# Antibody Fv variants against a PPPDE domain-containing protein

The target is a PPPDE domain-containing protein from Orbiliaceae, possibly one domain of it.

Target sequence: MTSSISLIIYNGGLFKDHWSLFIPTIGEDIGYRLHATGDLRTGFEFELIERYDLENTNRRHTKQFLSEITDVDRVIQVARQTPTPGPSLRSTSYDGPKVRLYQQRNCQDWVIDVLEALESEELVQAGTRSQVKTQS

Starting Fv, numbered sequentially along each chain: VH: QVQLVQSGAEVKKPGASVKVSCKASGYTSDDNSVNWMRQAPGQGLEWMGWINSDEGHAKYADKFQGRVTFTLDTSISTAYMELSRLRSDDTAVYYCARPGGLFIPLGYWGQGTLVTVSS VL: DVVMTQSPLSLPVTLGQPASISCRSSQSVVNNLGFNMLHWYLQKPGQSPQLLIYKASDRESGVPDRFSGSGSGTDFTLKISRVEAEDVGVYYCMQGNKIPDTFGQGTKLEIK

Backbone model:
């Protein structure tokens, strides 16, 4: 039985789109959703939703096939182990080093990092990472 | 250790609404979805639906569609189930449950909340 | 909806003897990844359900090895190799492969 991993792109309007990775488990529209959730001010954390329903959301989104996969457990483990971006937008309580705007990392950068790691372990088809490009 | 603590028992009249809370502590799973079940006296378990942590999207069993609302406040790790237009046959113990890991959607259960609907 | 049918519904057992509970689904519970999305729960008297077996055959942490699950597709079995007093309660199978999730009717295990 062949499984797949896809990119789900949620329209960000005036902001950058939000990205998640999706692995169907029940039909084509219910399955694992993997993403870095949060924002530039607070930083991002990994979230996995096991039975995310693509049809039961009012969010405008598109789905882009990325690769067939066979080792779903390892794919999820790699995603969980991939560091999420920390805080990079200043607030009144922030006392860390300043981060230039073009160096600020978000959920799209996390997806790219995951795809690089998956490809390096041959968990996705070669060339999978190059199918996507973050918004600048 | 994971613990789901639900709000206390409730006695309601027909036509009223009830809101049951479910607070998690010690929960370390990446999946913060919450499922709701009920069990009428002397009866089996019945799935009512779930709510995903992403934007609070809920899925309801058809039987409860239009009468039940799930909400989730991730900042305090608390889920809520509100059932409206109560009838005597809504008398049951209501349970919340959270995933226990991959492929385990009902791994941890709350202690249950008895809701009694009587005139 | 997937109908889950358990048998027997009442199961009196002598302490130390084996017990077996059948669960049959009206549709396959195999997901896109090839896993049997069939789980077993025990509800002891006065308690919430607790997970015993997930994915048909995997024991949850802390569950004694006298509990085992088997089967695939639509036919599943929970076995207890030697029944102990603490095993008393109602056993439920549940499928999580089709919405809505559905439970079997329950099997009440009692010591006779």

All structures and binding effects described here are computed predictions, not laboratory measurements.

Mutant 1. Heavy S33->V ranks about level with the starting design. In CDR-H1, serine only grazes target I49, whereas valine rests against target E50. Nearby hydrogen bonds are traded: heavy N32 gains one to target E47, while heavy D31 and N35 lose theirs to target E50 and R51. These effects may cancel, and the starting design remains the current lead.

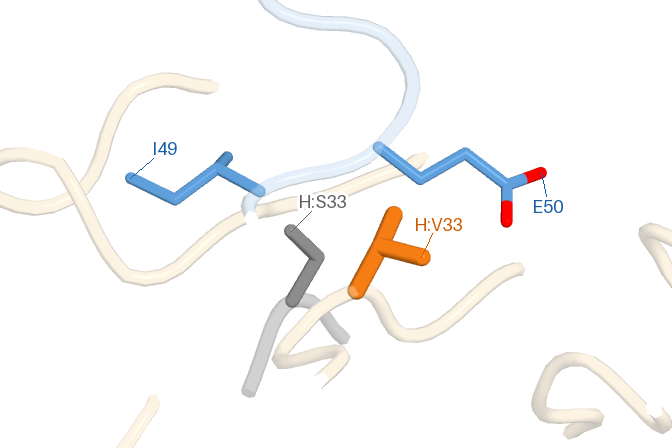
Heavy S33->V, with the old side chain in gray, the new one in orange, and target I49 and E50 in blue. Each close-up shows one of several predicted models, with close polar atoms joined by dashes; the text follows the consensus of the predictions, so the two can differ.

Mutant 2. Heavy N52->L + S53->L + D54->L brings a large predicted loss. In the current lead, these CDR-H2 residues respectively touch target I49, hydrogen-bond to target E47 and form a salt bridge with target R33. Leucine side chains cannot supply the polar interactions, which may explain the result, but the mutant cannot be placed reliably on the target.

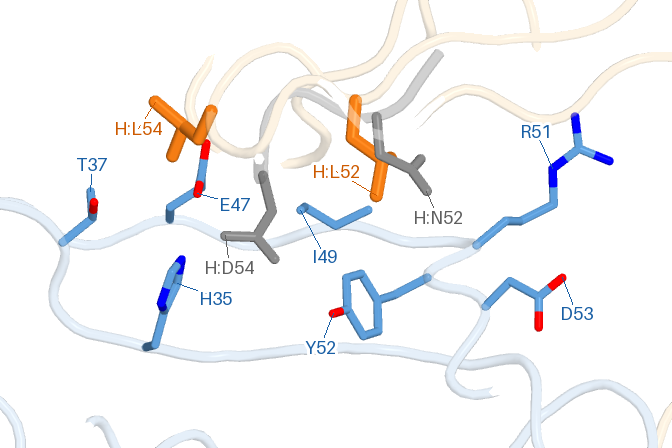
Heavy N52->L + D54->L, overlaid on the earlier design's pose, near target E47, I49, R51 and Y52.

Mutant 3. Heavy G101->N + L102->E leaves predicted binding essentially unchanged. In CDR-H3, the asparagine finds no lasting partner. The glutamate keeps leucine's contacts with target L48 and I76, gives up target Y32 and pairs with target R80. An acid is probably tolerated because this hydrophobic patch has a positive charge at its edge.

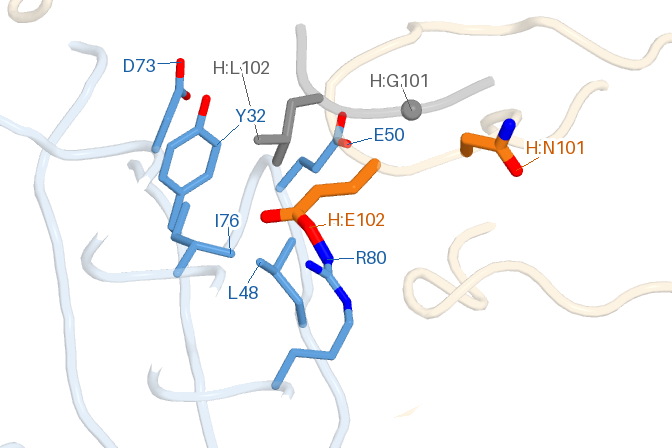
Heavy G101->N + L102->E with target Y32, L48, I76 and R80.

Mutant 4. Heavy D30->N is neutral in silico. This CDR-H1 residue still lies against target F46 and keeps its main-chain hydrogen bond with target L48. Its salt bridge to target R80 becomes a hydrogen bond, and the amide also bonds to the target F46 backbone. The negative charge appears dispensable.

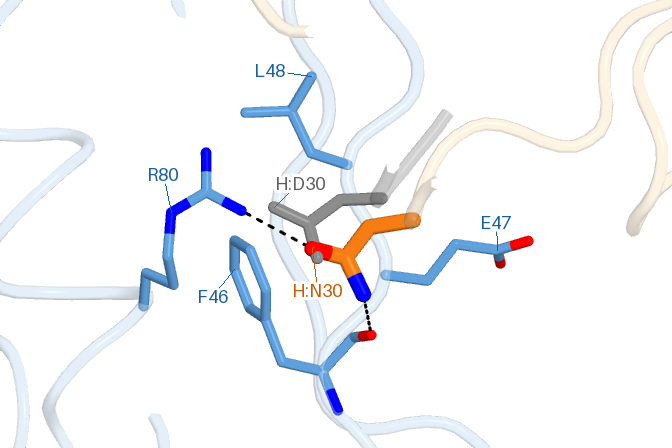
Heavy D30->N beside target F46, L48 and R80.

Mutant 5. Heavy N52->V + F103->I ranks alongside the current lead. Valine retains target I49 and also reaches target Y52. In CDR-H3, isoleucine stays against target Y32 and adds target I76, but the backbone hydrogen bond to target E50 is lost. The added nonpolar contact yields no net advantage.

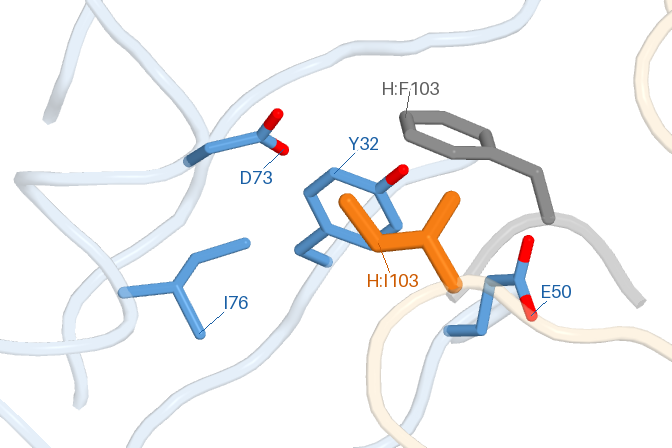
Heavy F103->I among target Y32, E50, D73 and I76.

Mutant 6. Heavy N52->K is expected neither to help nor to hurt. Lysine preserves the contact with target I49 and hydrogen-bonds to the target E50 backbone. It also brings a positive charge near target R51, which exchanges its hydrogen bond with heavy N35 for one with the light G96 backbone. Repulsion may offset the new bonds.

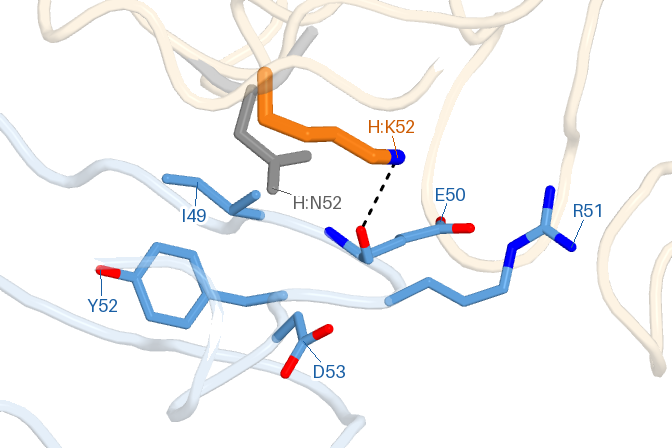
Heavy N52->K near target I49, E50 and R51.

Mutant 7. Heavy S29->Y is predicted to bind more tightly. Serine at this CDR-H1 position makes no persistent contact, but the tyrosine ring extends to target L48. Covering that hydrophobic side chain is the likely benefit. This mutant becomes the current lead.

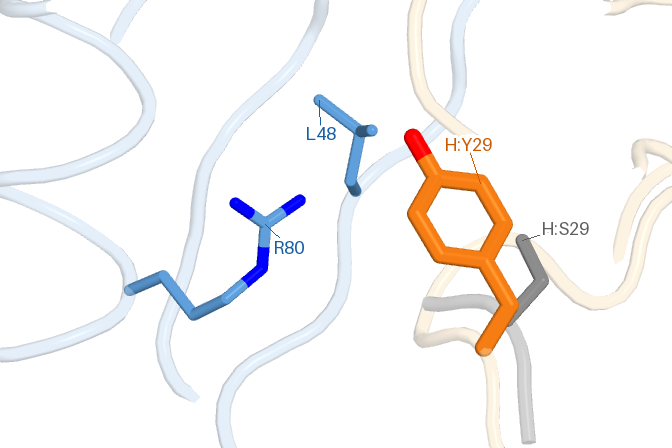
Heavy S29->Y with target L48 and R80.

Mutant 8. Heavy D31->Q + L102->P + F103->Y ranks far worse. Glutamine keeps target L48 but loses target I49 and the bond to the target E50 backbone. Proline contacts and hydrogen-bonds with target Y32 but gives up target D73 and I76, while tyrosine keeps phenylalanine's partners. Poorer coverage by CDR-H3 is a plausible cause, although no single change can be blamed.

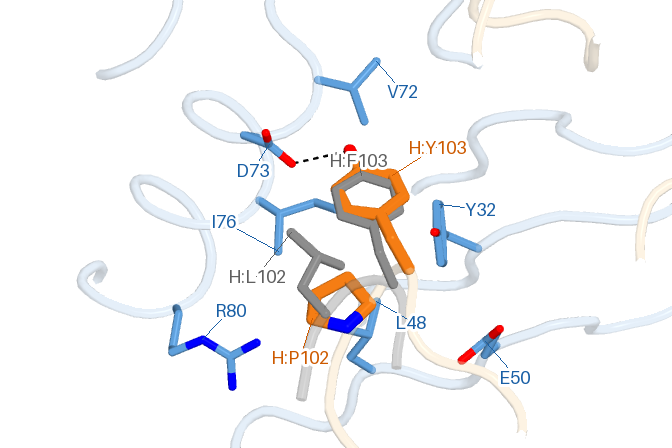
Heavy L102->P + F103->Y facing target Y32, D73 and I76.

Mutant 9. Heavy Y29->H + light G34->R + light N97->R underperforms in silico. Histidine fails to hold tyrosine's contact with target L48. Light R34 leans on target M1, which glycine scarcely reaches, and light R97 only brushes target I26. The loss at heavy 29 would fit mutant 7, but the arginines may also contribute.

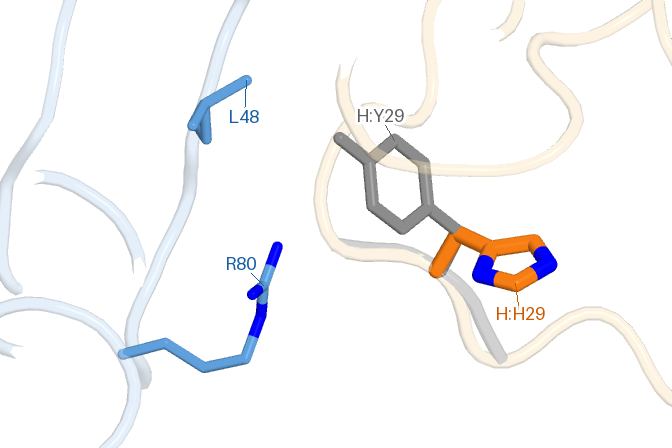
Heavy Y29->H with target L48 and R80.

Mutant 10. Heavy D30->S makes no appreciable difference to predicted binding. Serine stays against target F46 and forgoes the salt bridge with target R80. As with asparagine, the ion pair seems to add little, perhaps because water competes well for these charges.

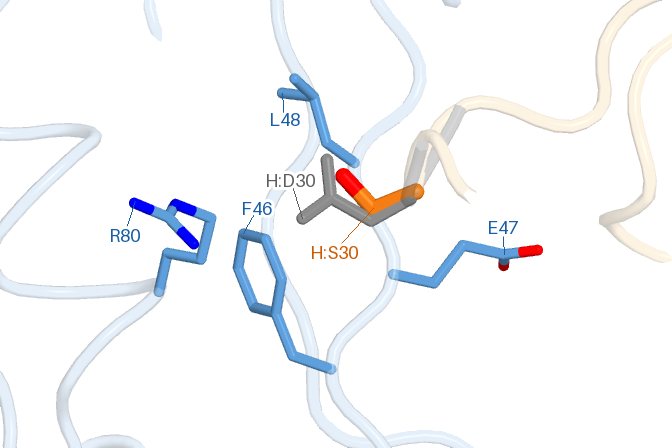
Heavy D30->S beside target F46, L48 and R80.

Mutant 11. Heavy H57->N + heavy A58->T + light E60->F gives a predicted gain. In CDR-H2, histidine engages target N56 and T57, whereas asparagine settles against target Y52. Threonine maintains alanine's backbone hydrogen bond to target N56, and light 60, in CDR-L2, has no stable target contact in either form. The contacts do not clearly explain the gain. All three changes pass into the current lead.

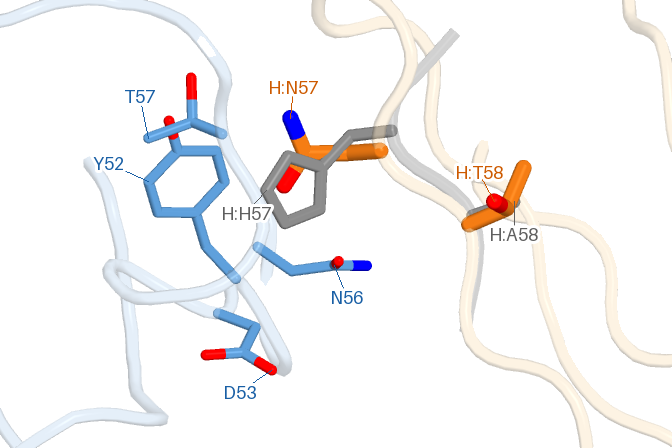
Heavy H57->N + A58->T along target Y52, D53, N56 and T57.

Mutant 12. Heavy K59->R + light L33->F outperforms the current lead in silico. Arginine conserves lysine's salt bridge with target D53. In CDR-L1, phenylalanine keeps leucine's contacts with target T25 and V72 and extends to target S3, I23 and I69. Nearby, heavy F103 gains contact with target V72 and a backbone hydrogen bond to target Y32. Fuller occupation of this largely nonpolar site is the likeliest explanation, though neither change is tested alone. Both are carried forward.

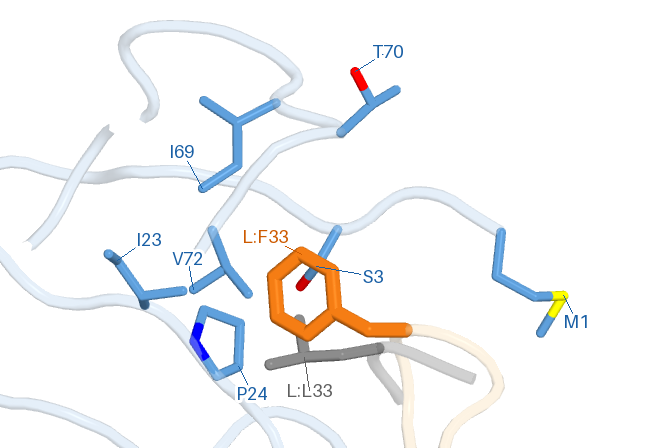
Light L33->F among target S3, I23, I69 and V72.

Mutant 13. Heavy E55->T + N57->Y + T58->L is predicted to bind much more weakly. Heavy 55 is marginal to the interface before and after. In the current lead, heavy N57 hydrogen-bonds to the backbone of target D53 and N56, and heavy T58 also bonds to that N56. Tyrosine retains target Y52 and the bond to target D53, but neither new residue holds target N56. Bonds to target E47, L48 and R51 also disappear, suggesting that the bulkier loop shifts the binder.

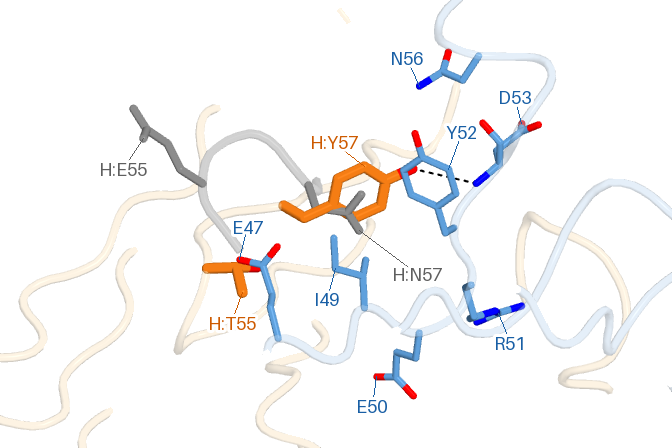
Heavy E55->T + N57->Y, with the old binder overlaid on the new pose, near target E47, Y52, D53 and N56.

Mutant 14. Heavy P99->L is expected to hurt. Proline in CDR-H3 has no regular target partner, while leucine reaches target E50, as heavy Y29 now does too. However, heavy D30, N35 and F103 lose hydrogen bonds to target L48, R51 and Y32, respectively. Proline may serve by shaping the loop, and a nonpolar contact with glutamate seems poor compensation.

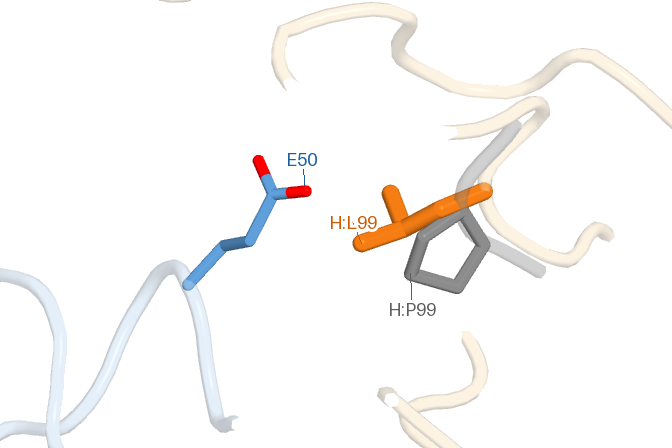
Heavy P99->L next to target E50.

Mutant 15. Light D101->W produces a large predicted loss. The CDR-L3 aspartate forms a salt bridge with target R51, whereas tryptophan merely lies against it. That arginine also loses its hydrogen bond with heavy N35 and its contact with heavy P105. A charge so enclosed by the binder probably needs a countercharge, and the bulky indole may displace its other partners.

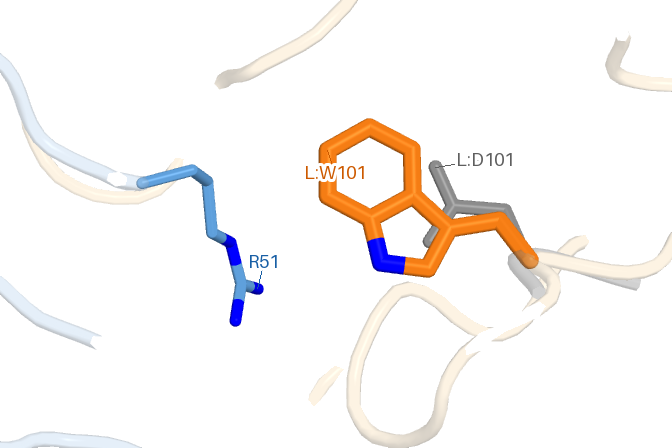
Light D101->W next to target R51.

Mutant 16. Heavy D31->G + D54->M ranks about the same as the current lead. Glycine gives up target I49 and the bond to the target E50 backbone, but also removes a negative charge near that glutamate. Methionine loses aspartate's links to target R33 and Y52. Relief of repulsion, with new contacts from heavy Y29 to target L48 and E50, may balance the losses. Neither change is kept.

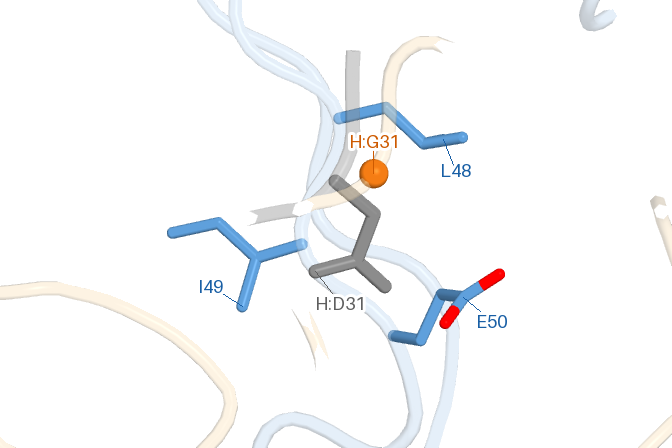
Heavy D31->G beside target L48, I49 and E50.

Mutant 17. Heavy N52->W underperforms by a wide margin in silico. Asparagine touches only target I49, while tryptophan also spreads over target R51 and Y52. Yet heavy N57 loses target Y52, and hydrogen bonds from heavy D30 to target L48 and from light N32 to target T25 are lost. Since valine and lysine are tolerated in the starting design, the broad, rigid ring probably wedges the surfaces apart.

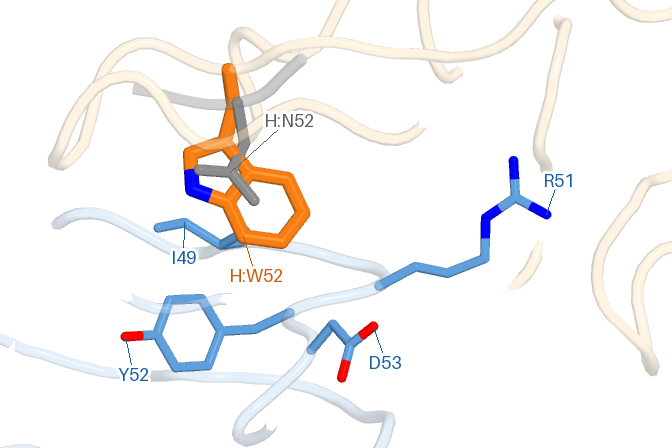
Heavy N52->W with target I49, R51, Y52 and D53.

The best design is mutant 12, which combines heavy S29->Y + H57->N + A58->T + K59->R with light L33->F + E60->F. It ranks far better than the start, and its interface is predicted with confidence.

Final sequence: VH: QVQLVQSGAEVKKPGASVKVSCKASGYTYDDNSVNWMRQAPGQGLEWMGWINSDEGNTRYADKFQGRVTFTLDTSISTAYMELSRLRSDDTAVYYCARPGGLFIPLGYWGQGTLVTVSS VL: DVVMTQSPLSLPVTLGQPASISCRSSQSVVNNFGFNMLHWYLQKPGQSPQLLIYKASDRFSGVPDRFSGSGSGTDFTLKISRVEAEDVGVYYCMQGNKIPDTFGQGTKLEIK

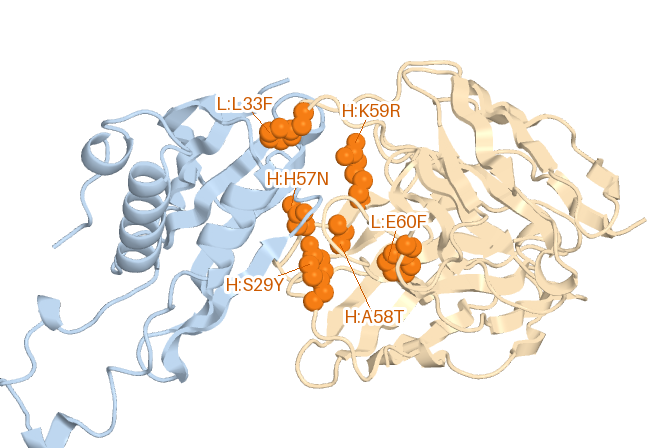
The final complex, with the target in pale blue, the binder in pale orange and side chains that differ from the start as orange spheres.

The predictions favor a binder that offers target R51 an acid at light 101, supported by heavy N35, W50 and P105, and offers target D53 a base at heavy 59. They favor phenylalanine at light 33, against target I23, I69 and V72, though its gain is shared with heavy R59. Tyrosine at heavy 29 is expected to help on its own, although its contact with target L48 does not persist in the final model. Heavy L102 and F103 cover the surface around target Y32 and accept some substitution, while the charge at heavy 30 is optional.

In CDR-H2, the preferred designs keep compact polar residues, with heavy S53 facing target E47 and heavy N57 and T58 following the target loop from Y52 to N56. The predictions argue against tryptophan at heavy 52 or light 101, leucine at heavy 99, and a run of leucines at heavy 52 to 54. On evidence from combined changes, they also disfavor proline at heavy 102 and bulk at heavy 57 and 58. Larger side chains tend to rank better where they reach uncovered nonpolar surface and leave the surrounding hydrogen bonds intact.